Tuning a nanobody against a streptococcal TetR-like domain

The target is the C-terminal domain of a TetR-like protein from Streptococcus agalactiae. Its binding site is mostly helical, with an adjoining loop, and mixes hydrophobic side chains with polar and charged ones.

Target sequence: LYEEVILKEMLSYMYTNKEIIKSFVCFFPNIYNIIKDYIKGMIIHSDIPDLEKQLETAYQIPYSFALDIYISTIESIILNWIDNDFTEEPEEIAKYITSVVRI

The binder is a nanobody of 121 residues, starting from this sequence: QVQLVESGGRLVQTGGSLRLSCAASGDTSYIKSMGWFRQAPGKEREFVAAIRLKYGSTYYADSVAGRFTISRDNAKNTVALQMNSLKPEDTAIYYCAALAMRSYDDMSVYWGQGTQVTVSS

The predicted pose of the binder on its target:
């Protein structure tokens, strides 16, 4: 599925750069906003087909609310992964995301 | 709401060693990382070393890597900077810093008052 491809690309990119990210989060709090913007951008500008319909079906609420919950849930999981110093492998994080957010 | 107090700065000869300490007090439960910056006369404040408190990961500026070691005391909100093989270029005011994060939208960096380190020829 396109969601799985986007998640894999995003998580792999962050994992490859984990040492840089870990050093910046020590004293540059704006890095968290940059990370959030990256996650949001990857999802919104993705080629996920019928994203609006998929989110409304999965969440049973209007798209604008469903999109916010979808993005925020993914952000929360990824930010926790960063706060735990990227201990988990990207594949494990992908499983956490798909276990909680299914479209 | 976080206070940082540095100690240990003094005059030392080239090649010598010095240990700086920083104690955090106040609302310390939200501190995620601590570290050291320094400012030499006429220069910008520069990063020296950091430690992430949860897992103890450490980070160093290239100019001090291999010579300085940051460590923490988990029983107290205290970090230390062991400085070995000191050079005149290490002369600066050393500032302790802490990042407190209550949420990803509520983060603050706190600074100590600084402690002077002078390395003589």
């Amino acid at each position: 599925l396109y969601e799985e491809v986007i998640l894999k690309e995003m998580l792999s990119y962050m994992y490859t750069n984990k040492e840089i990210i870990k050093s910046f989060v020590c004293f540059f709090p704006n890095i968290y906003n940059i990370i959030k913007d990256y996650i949001k951008g990857m999802i919104i500008h993705s080629d996920i087909p019928d994203l609006e319909k998929q989110l409304e079906t999965a969440y049973q609420i209007p798209y604008s609310f469903a999109l916010d919950i979808y993005i925020s849930t993914i952000e929360s999981i990824i930010l926790n992964w960063i706060d735990n110093d990227f201990t988990e492998e990207p594949e494990e994080i992908a499983k956490y995301i798909t276990s909680v957010v299914r479209i | 709401q976080v206070q940082l107090v540095e100690s240990g700065g003094r005059l030392v000869q080239t090649g010598g060693s010095l240990r700086l300490s920083c104690a955090a007090s106040g609302d310390t439960s939200y501190i995620k990382s601590m570290g050291w910056f320094r400012q030499a006369p006429g220069k910008e404040r520069e990063f020296v070393a950091a430690i992430r408190l949860k897992y103890g990961s450490t980070y160093y500026a290239d100019s001090v890597a291999g010579r300085f070691t940051i460590s923490r005391d988990n029983a107290k909100n205290t970090v230390a900077l062991q400085m070995n093989s000191l050079k005149p270029e290490d002369t600066a005011i050393y500032y302790c810093a802490a990042l407190a994060m209550r949420s990803y939208d509520d983060m603050s960096v706190y600074w100590g008052q600084g402690t002077q380190v002078t390395v003589s020829s």

Both chains are numbered sequentially, with no antibody numbering scheme. All structures and outcomes here are computed, and none is measured. Each variant is built on the best design so far, called the reference, and compared with it.

1. G35L puts a leucine in the binder's CDR1, where Gly35 only grazes the target's Phe27. Under this swap, predicted binding is worse, and the starting design remains the reference. The variant has no reliable placement on the target. Glycine has no side chain, so leucine may crowd the space beside Phe27.

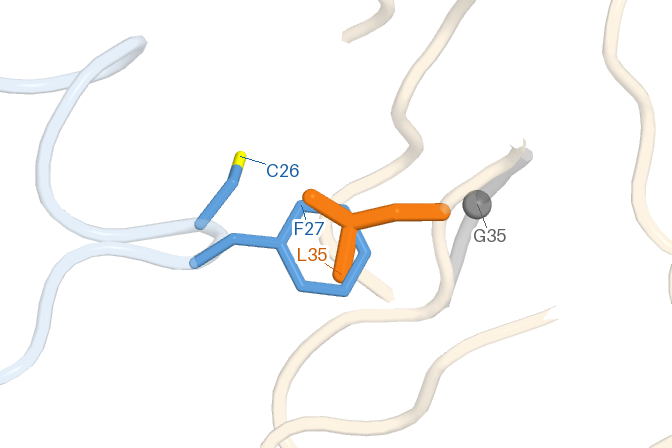
G35L near the target's Cys26 and Phe27, overlaid on the reference pose, with the old side chain gray, the new one orange and target residues blue. Here and below, any dashes link polar atoms that lie close in one sampled model; the text follows the consensus of the predictions, so the two can differ.

2. K54T shortens Lys54 in CDR2, which hydrogen bonds to the target's Asn84. Set against the reference, the variant's modelled binding is inferior, and no dependable pose emerges. Threonine can form hydrogen bonds too, but it may lack the reach.

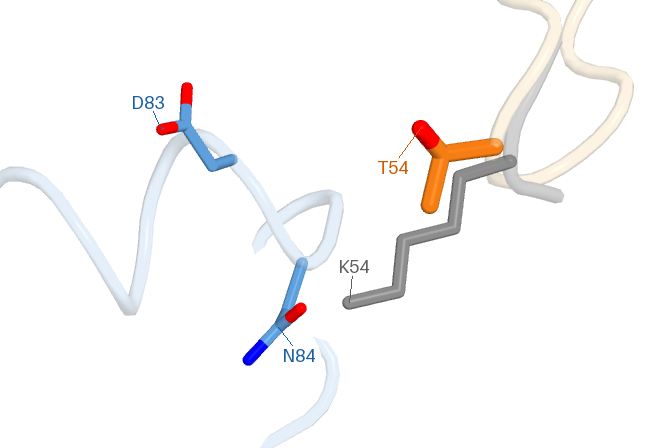
K54T overlaid on the reference pose, beside the target's Asp83 and Asn84.

3. M34I replaces Met34 in CDR1, which has only slight contact with the target's Phe27. The variant's predicted affinity decreases, and its position on the target is uncertain. So faint a contact does not explain the loss, though branched isoleucine might disturb the nanobody's own packing.

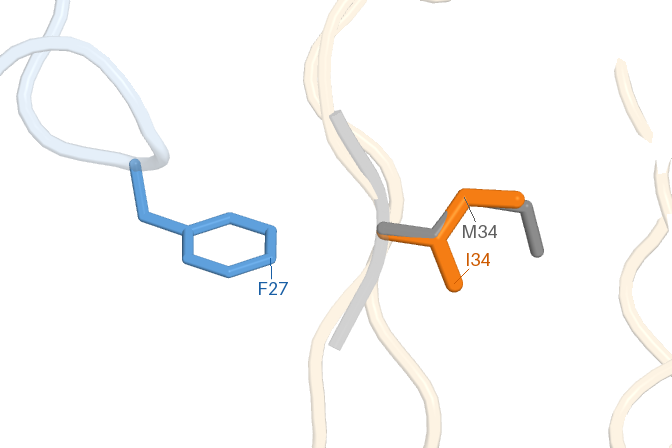
M34I overlaid on the reference pose, near the target's Phe27.

4. R52H changes CDR2's Arg52, which rests on the target's Cys26, hydrogen bonds to the backbone of Asp83 and forms a salt bridge with Asp85. With histidine here, computed binding is worse and the complex is poorly defined. Shorter and mostly uncharged, histidine probably cannot serve this acidic patch as arginine does.

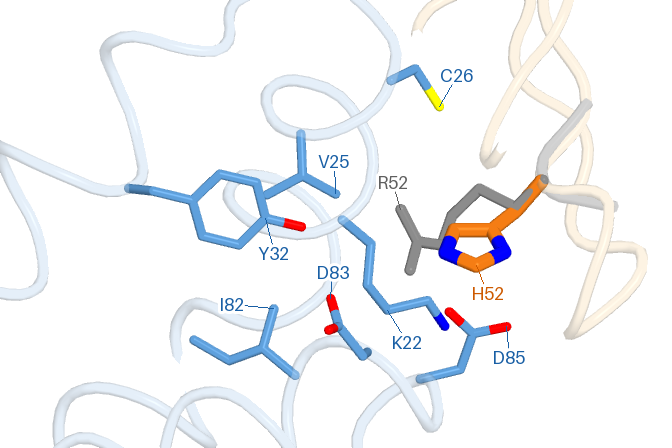
R52H overlaid on the reference pose, by the target's Cys26, Asp83 and Asp85.

5. Y55G removes the side chain of CDR2's Tyr55, which lies against the target's Asn84 and Asp85 and hydrogen bonds to Asn84. Predicted binding is inferior to the reference's, with no trustworthy pose. Glycine likely costs both the ring's packing and some of the loop's stiffness.

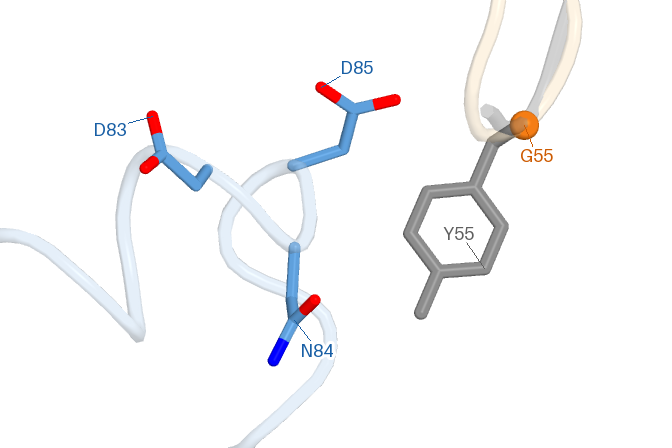
Y55G overlaid on the reference pose, beside the target's Asp83, Asn84 and Asp85.

6. K54L puts a hydrophobic residue where the binder's Lys54 hydrogen bonds to the target's Asn84. Expected affinity falls, and the binding mode is unclear. Taken with the threonine variant, this suggests that the position benefits from length and a polar tip, perhaps also from positive charge near the target's aspartates.

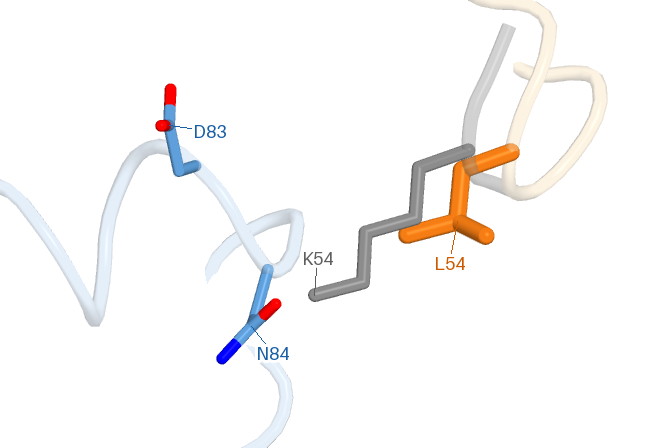
K54L beside the target's Asp83 and Asn84.

7. R52N puts a small amide in place of the binder's Arg52, the partner of the target's Cys26, Asp83 and Asp85. Under this swap, modelled binding is worse, and no convincing complex forms. Like histidine, asparagine offers hydrogen bonds but seems to lack the necessary length and charge.

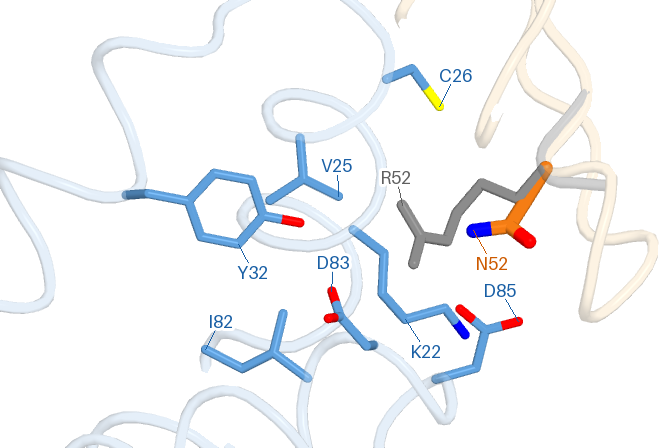
R52N overlaid on the reference pose, by the target's Cys26, Asp83 and Asp85.

8. K32Y and A50M come together. Lys32 in CDR1 forms a salt bridge with the target's Asp83, while Ala50 in CDR2 sits against Cys26 and Phe27. The pair's predicted binding is inferior, and the pose is unresolved. Losing the charge or crowding the alanine's niche could each be responsible.

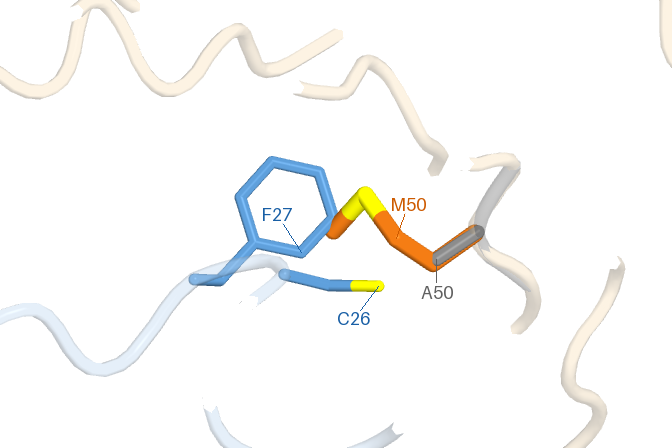
A50M overlaid on the reference pose, next to the target's Cys26 and Phe27.

9. M107W enlarges Met107 in CDR3, which leans on the target's Pro29 and Tyr32. Predicted affinity increases sharply, and this variant becomes the reference. Trp107 covers Pro29 and Asn30. Elsewhere, the binder's Met101 reaches Pro29 and Arg52 gains a salt bridge with Asp83, while Asp105 loses its bridge to the target's Lys36. Aromatic faces pack well on proline rings, which probably accounts for much of the gain.

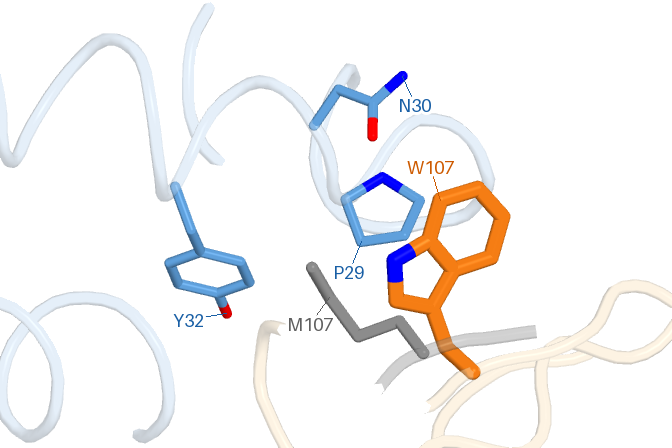
M107W with the target's Pro29, Asn30 and Tyr32.

10. Y59E and V109L alter CDR2 and CDR3. Tyr59 lies across the target's Lys22, Ser23 and Cys26, and Val109 just brushes Phe27. With both swaps, computed binding is much worse, and the nanobody has no clear placement. Glutamate gives up a broad ring and brings negative charge near the target's Glu19, but the leucine may share the blame.

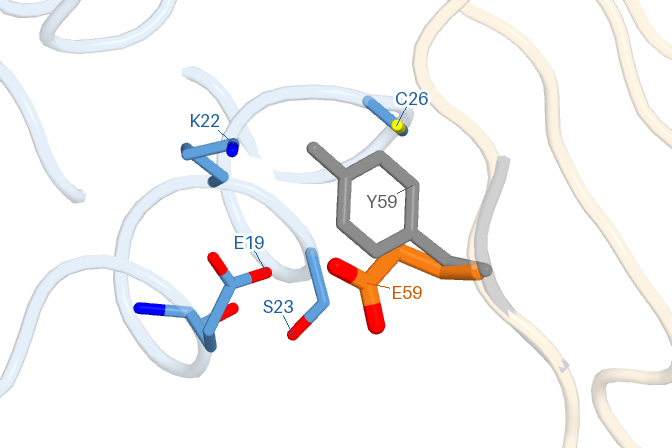
Y59E overlaid on the reference pose, by the target's Glu19, Lys22, Ser23 and Cys26.

11. S57P and D105E change residues with marginal contacts: CDR2's Ser57 skims the target's Lys22 and Asp85, and CDR3's Asp105 skims Asn33. Against the reference, modelled binding is inferior. Glu105 forms a salt bridge with the target's Lys36, while Pro57 makes no lasting contact. The binder's Tyr59 and Tyr104 gain hydrogen bonds, but Arg52 loses its links to the Asp83 backbone and Asp85, and Lys54 lets go of Asn84. Proline may distort CDR2, although this pair cannot establish that.

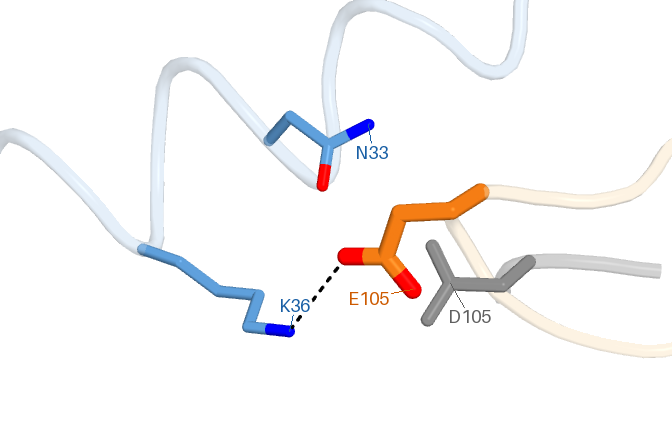
D105E near the target's Asn33 and Lys36.

12. Y55F and L99M are both conservative. The binder's Tyr55 rests on the target's Asn84 and Asp85, and Leu99 in CDR3 meets Cys26 and Pro29. Expected affinity rises, and both swaps enter the reference. Phe55 keeps the same packing, suggesting that the ring matters more than the hydroxyl. Met99 touches Phe27 and Pro29, where its flexibility may improve the fit. The binder's Tyr59 gains a hydrogen bond to the target's Glu19, and Met101 leaves Pro29. Neither swap can be credited alone.

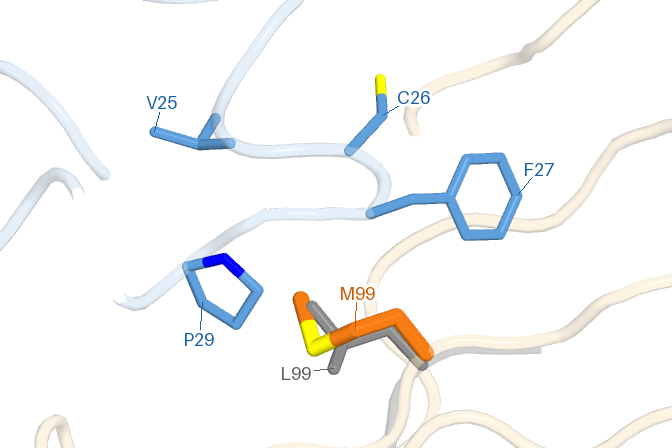
L99M with the target's Val25, Cys26, Phe27 and Pro29.

13. R52K and S57P both fall in CDR2. Arg52 now packs against the target's Lys22, Val25, Cys26 and Asp85, with a hydrogen bond to the Asp83 backbone and a salt bridge to Asp85. Ser57 lightly touches Lys22 and Asp85. Under these swaps, predicted binding is worse. Lys52 keeps only Cys26 and the salt bridge. Pro57 meets Asp85 and the binder's Tyr59 hydrogen bonds to it, but Phe55 loses its packing and Lys32 its bridge to Asp83. Charge alone may not replace arginine, though proline confounds the comparison.

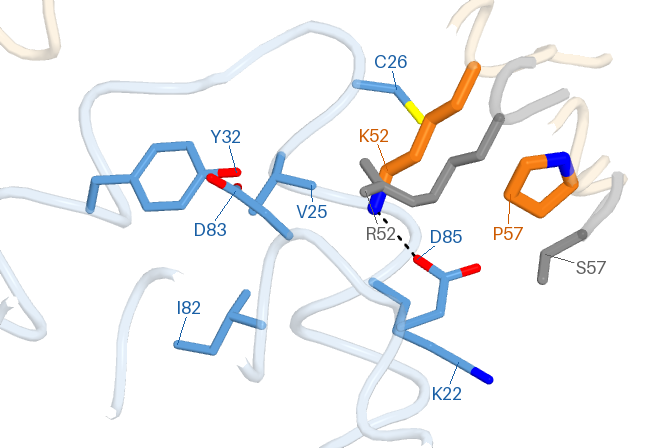
R52K and S57P by the target's Lys22, Cys26, Asp83 and Asp85.

14. R52H is tried on the current reference, where Arg52 spans from the target's Lys22 and Cys26 to Asp83 and Asp85. Computed binding proves inferior. His52 scarcely reaches Cys26, and the binder's Lys32, Lys54 and Tyr59 lose their polar links to Asp83, Asn84 and Glu19, respectively. Arginine seems to hold its neighbors in position as well as making contacts of its own.

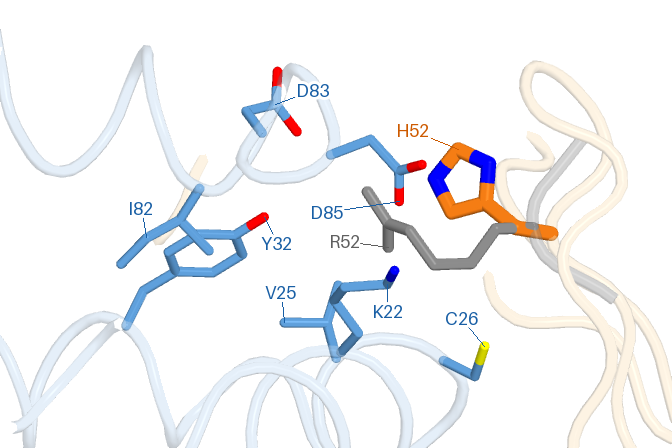
R52H by the target's Val25, Cys26, Asp83 and Asp85.

15. R52D reverses the charge of the binder's Arg52, which faces the target's Asp83 and Asp85. Predicted affinity drops steeply, leaving no credible pose. A short acidic side chain would forfeit arginine's contacts and probably repel both aspartates.

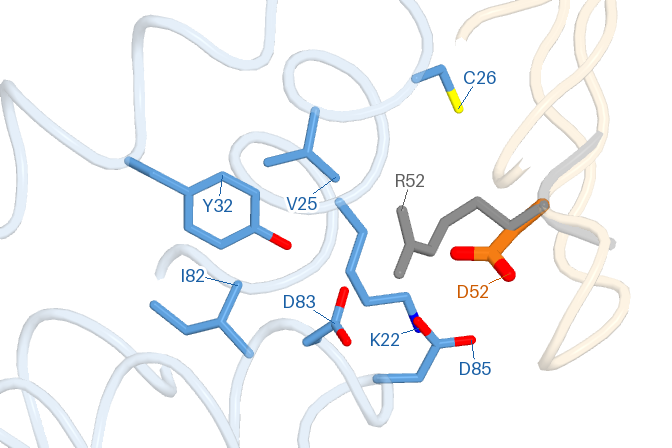
R52D overlaid on the reference pose, by the target's Cys26, Asp83 and Asp85.

16. Y59R and Y104W replace two binder tyrosines. Tyr59 hydrogen bonds to the target's Glu19 and covers Lys22, Ser23 and Cys26. Tyr104 in CDR3 sits against Tyr32 and Leu79, hydrogen bonding to the latter's backbone. With this pair, modelled binding is far worse. Arg59 bonds to Glu19 and Ser23, but leaves Cys26 and sits near the like-charged Lys22. Trp104 keeps Tyr32 and Leu79 and extends to Lys36 and Glu75, without the backbone bond. The binder's Arg52 also stops packing on Asp85. Repulsion, excess bulk or both may outweigh the new contacts.

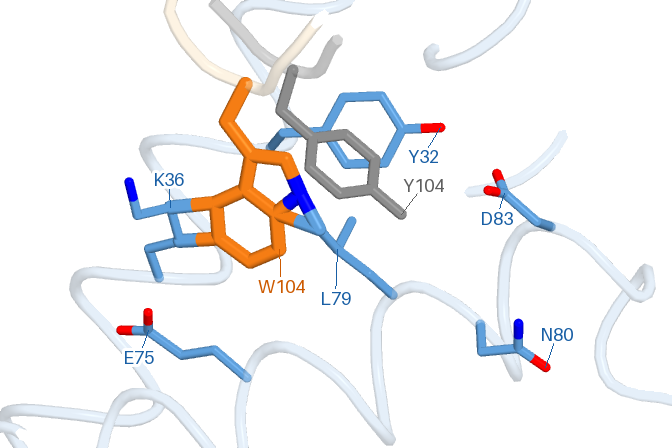
Y104W with the target's Tyr32, Lys36, Glu75 and Leu79.

17. Y104H puts a smaller ring where the binder's Tyr104 meets the target's Tyr32 and Leu79 and bonds to the Leu79 backbone. Predicted binding is superior, making this the reference. His104 retains that packing and now touches Asp83, hydrogen bonding to it instead. The binder's Ser57 gains a hydrogen bond to Lys22, and Asp105 regains Lys36. Arg52 moves its backbone bond from Asp83 to Ile82 and packs less on Asp85, while Lys32 loses its salt bridge. A compact polar ring appears to suit this boundary between hydrophobic and acidic surface.

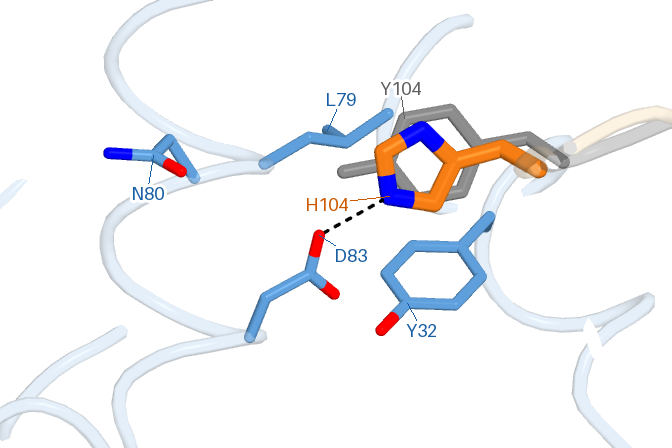
Y104H with the target's Tyr32, Leu79 and Asp83.

18. A50W and D105W introduce tryptophans where the binder's Ala50 nestles against the target's Cys26 and Phe27, and where Asp105 pairs with Lys36. Expected affinity decreases greatly, so neither is kept. The nanobody adopts a different pose, with Trp50 on the target's Ile20, Phe24 and Phe28, and Trp105 on Asp37, Gly41 and His45. The original interface probably cannot accommodate one or both rings.

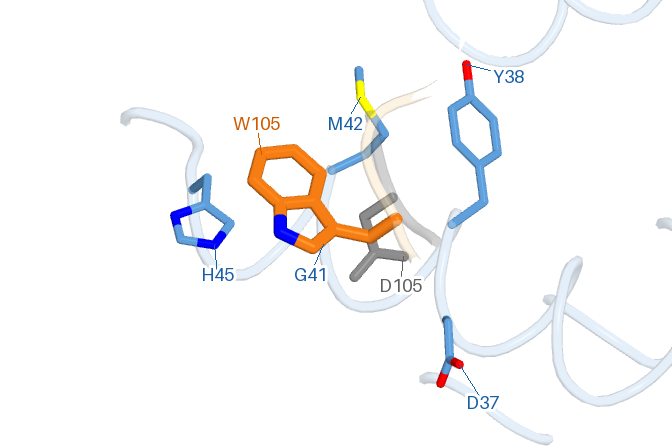
D105W near the target's Asp37, Gly41 and His45, with the old and new binders superimposed.

The best design overall is variant 17, carrying Y55F, L99M, Y104H and M107W. It is predicted to bind far better than the starting design, and its interface is modelled with confidence.

Final sequence: QVQLVESGGRLVQTGGSLRLSCAASGDTSYIKSMGWFRQAPGKEREFVAAIRLKFGSTYYADSVAGRFTISRDNAKNTVALQMNSLKPEDTAIYYCAAMAMRSHDDWSVYWGQGTQVTVSS

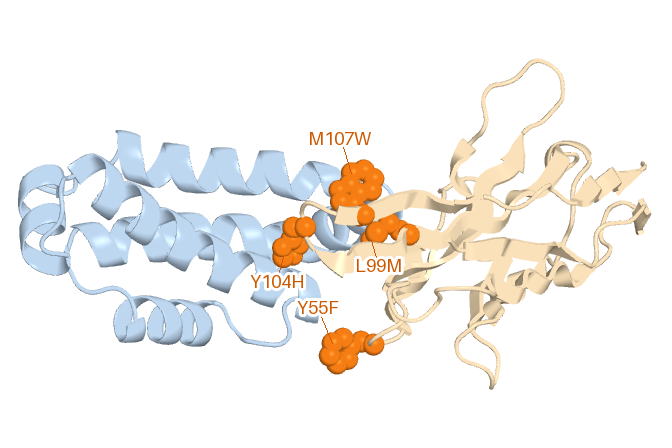
The final complex, with the target pale blue, the binder pale orange and side chains that differ from the start as orange spheres.

The predictions favor a binder that covers the target's hydrophobic patch at Cys26, Phe27 and Pro29 while pairing with the polar stretch from Asp83 to Asp85. On the patch, the binder's Ser33, Phe37, Ala50, Ala97 and Met99 provide close packing, and a large aromatic at 107, lying over Pro29, gives the biggest predicted gain.

Facing the polar stretch, the models prefer arginine at binder position 52, a long polar lysine at 54 and an aromatic ring at 55. Position 104 does best with histidine, which packs on the target's Tyr32 and Leu79 while bonding to Asp83. Tyrosine at 59 appears to suit the mixed charges of Glu19 and Lys22, though it is only replaced alongside other swaps.

The predictions argue against shortening Arg52 or Lys54, stripping the ring from 55, leucine at 35, isoleucine at 34 and, above all, an acid at 52. Bulk at 50, proline at 57 and charge at 59 also look unfavorable, although that evidence comes only from paired swaps.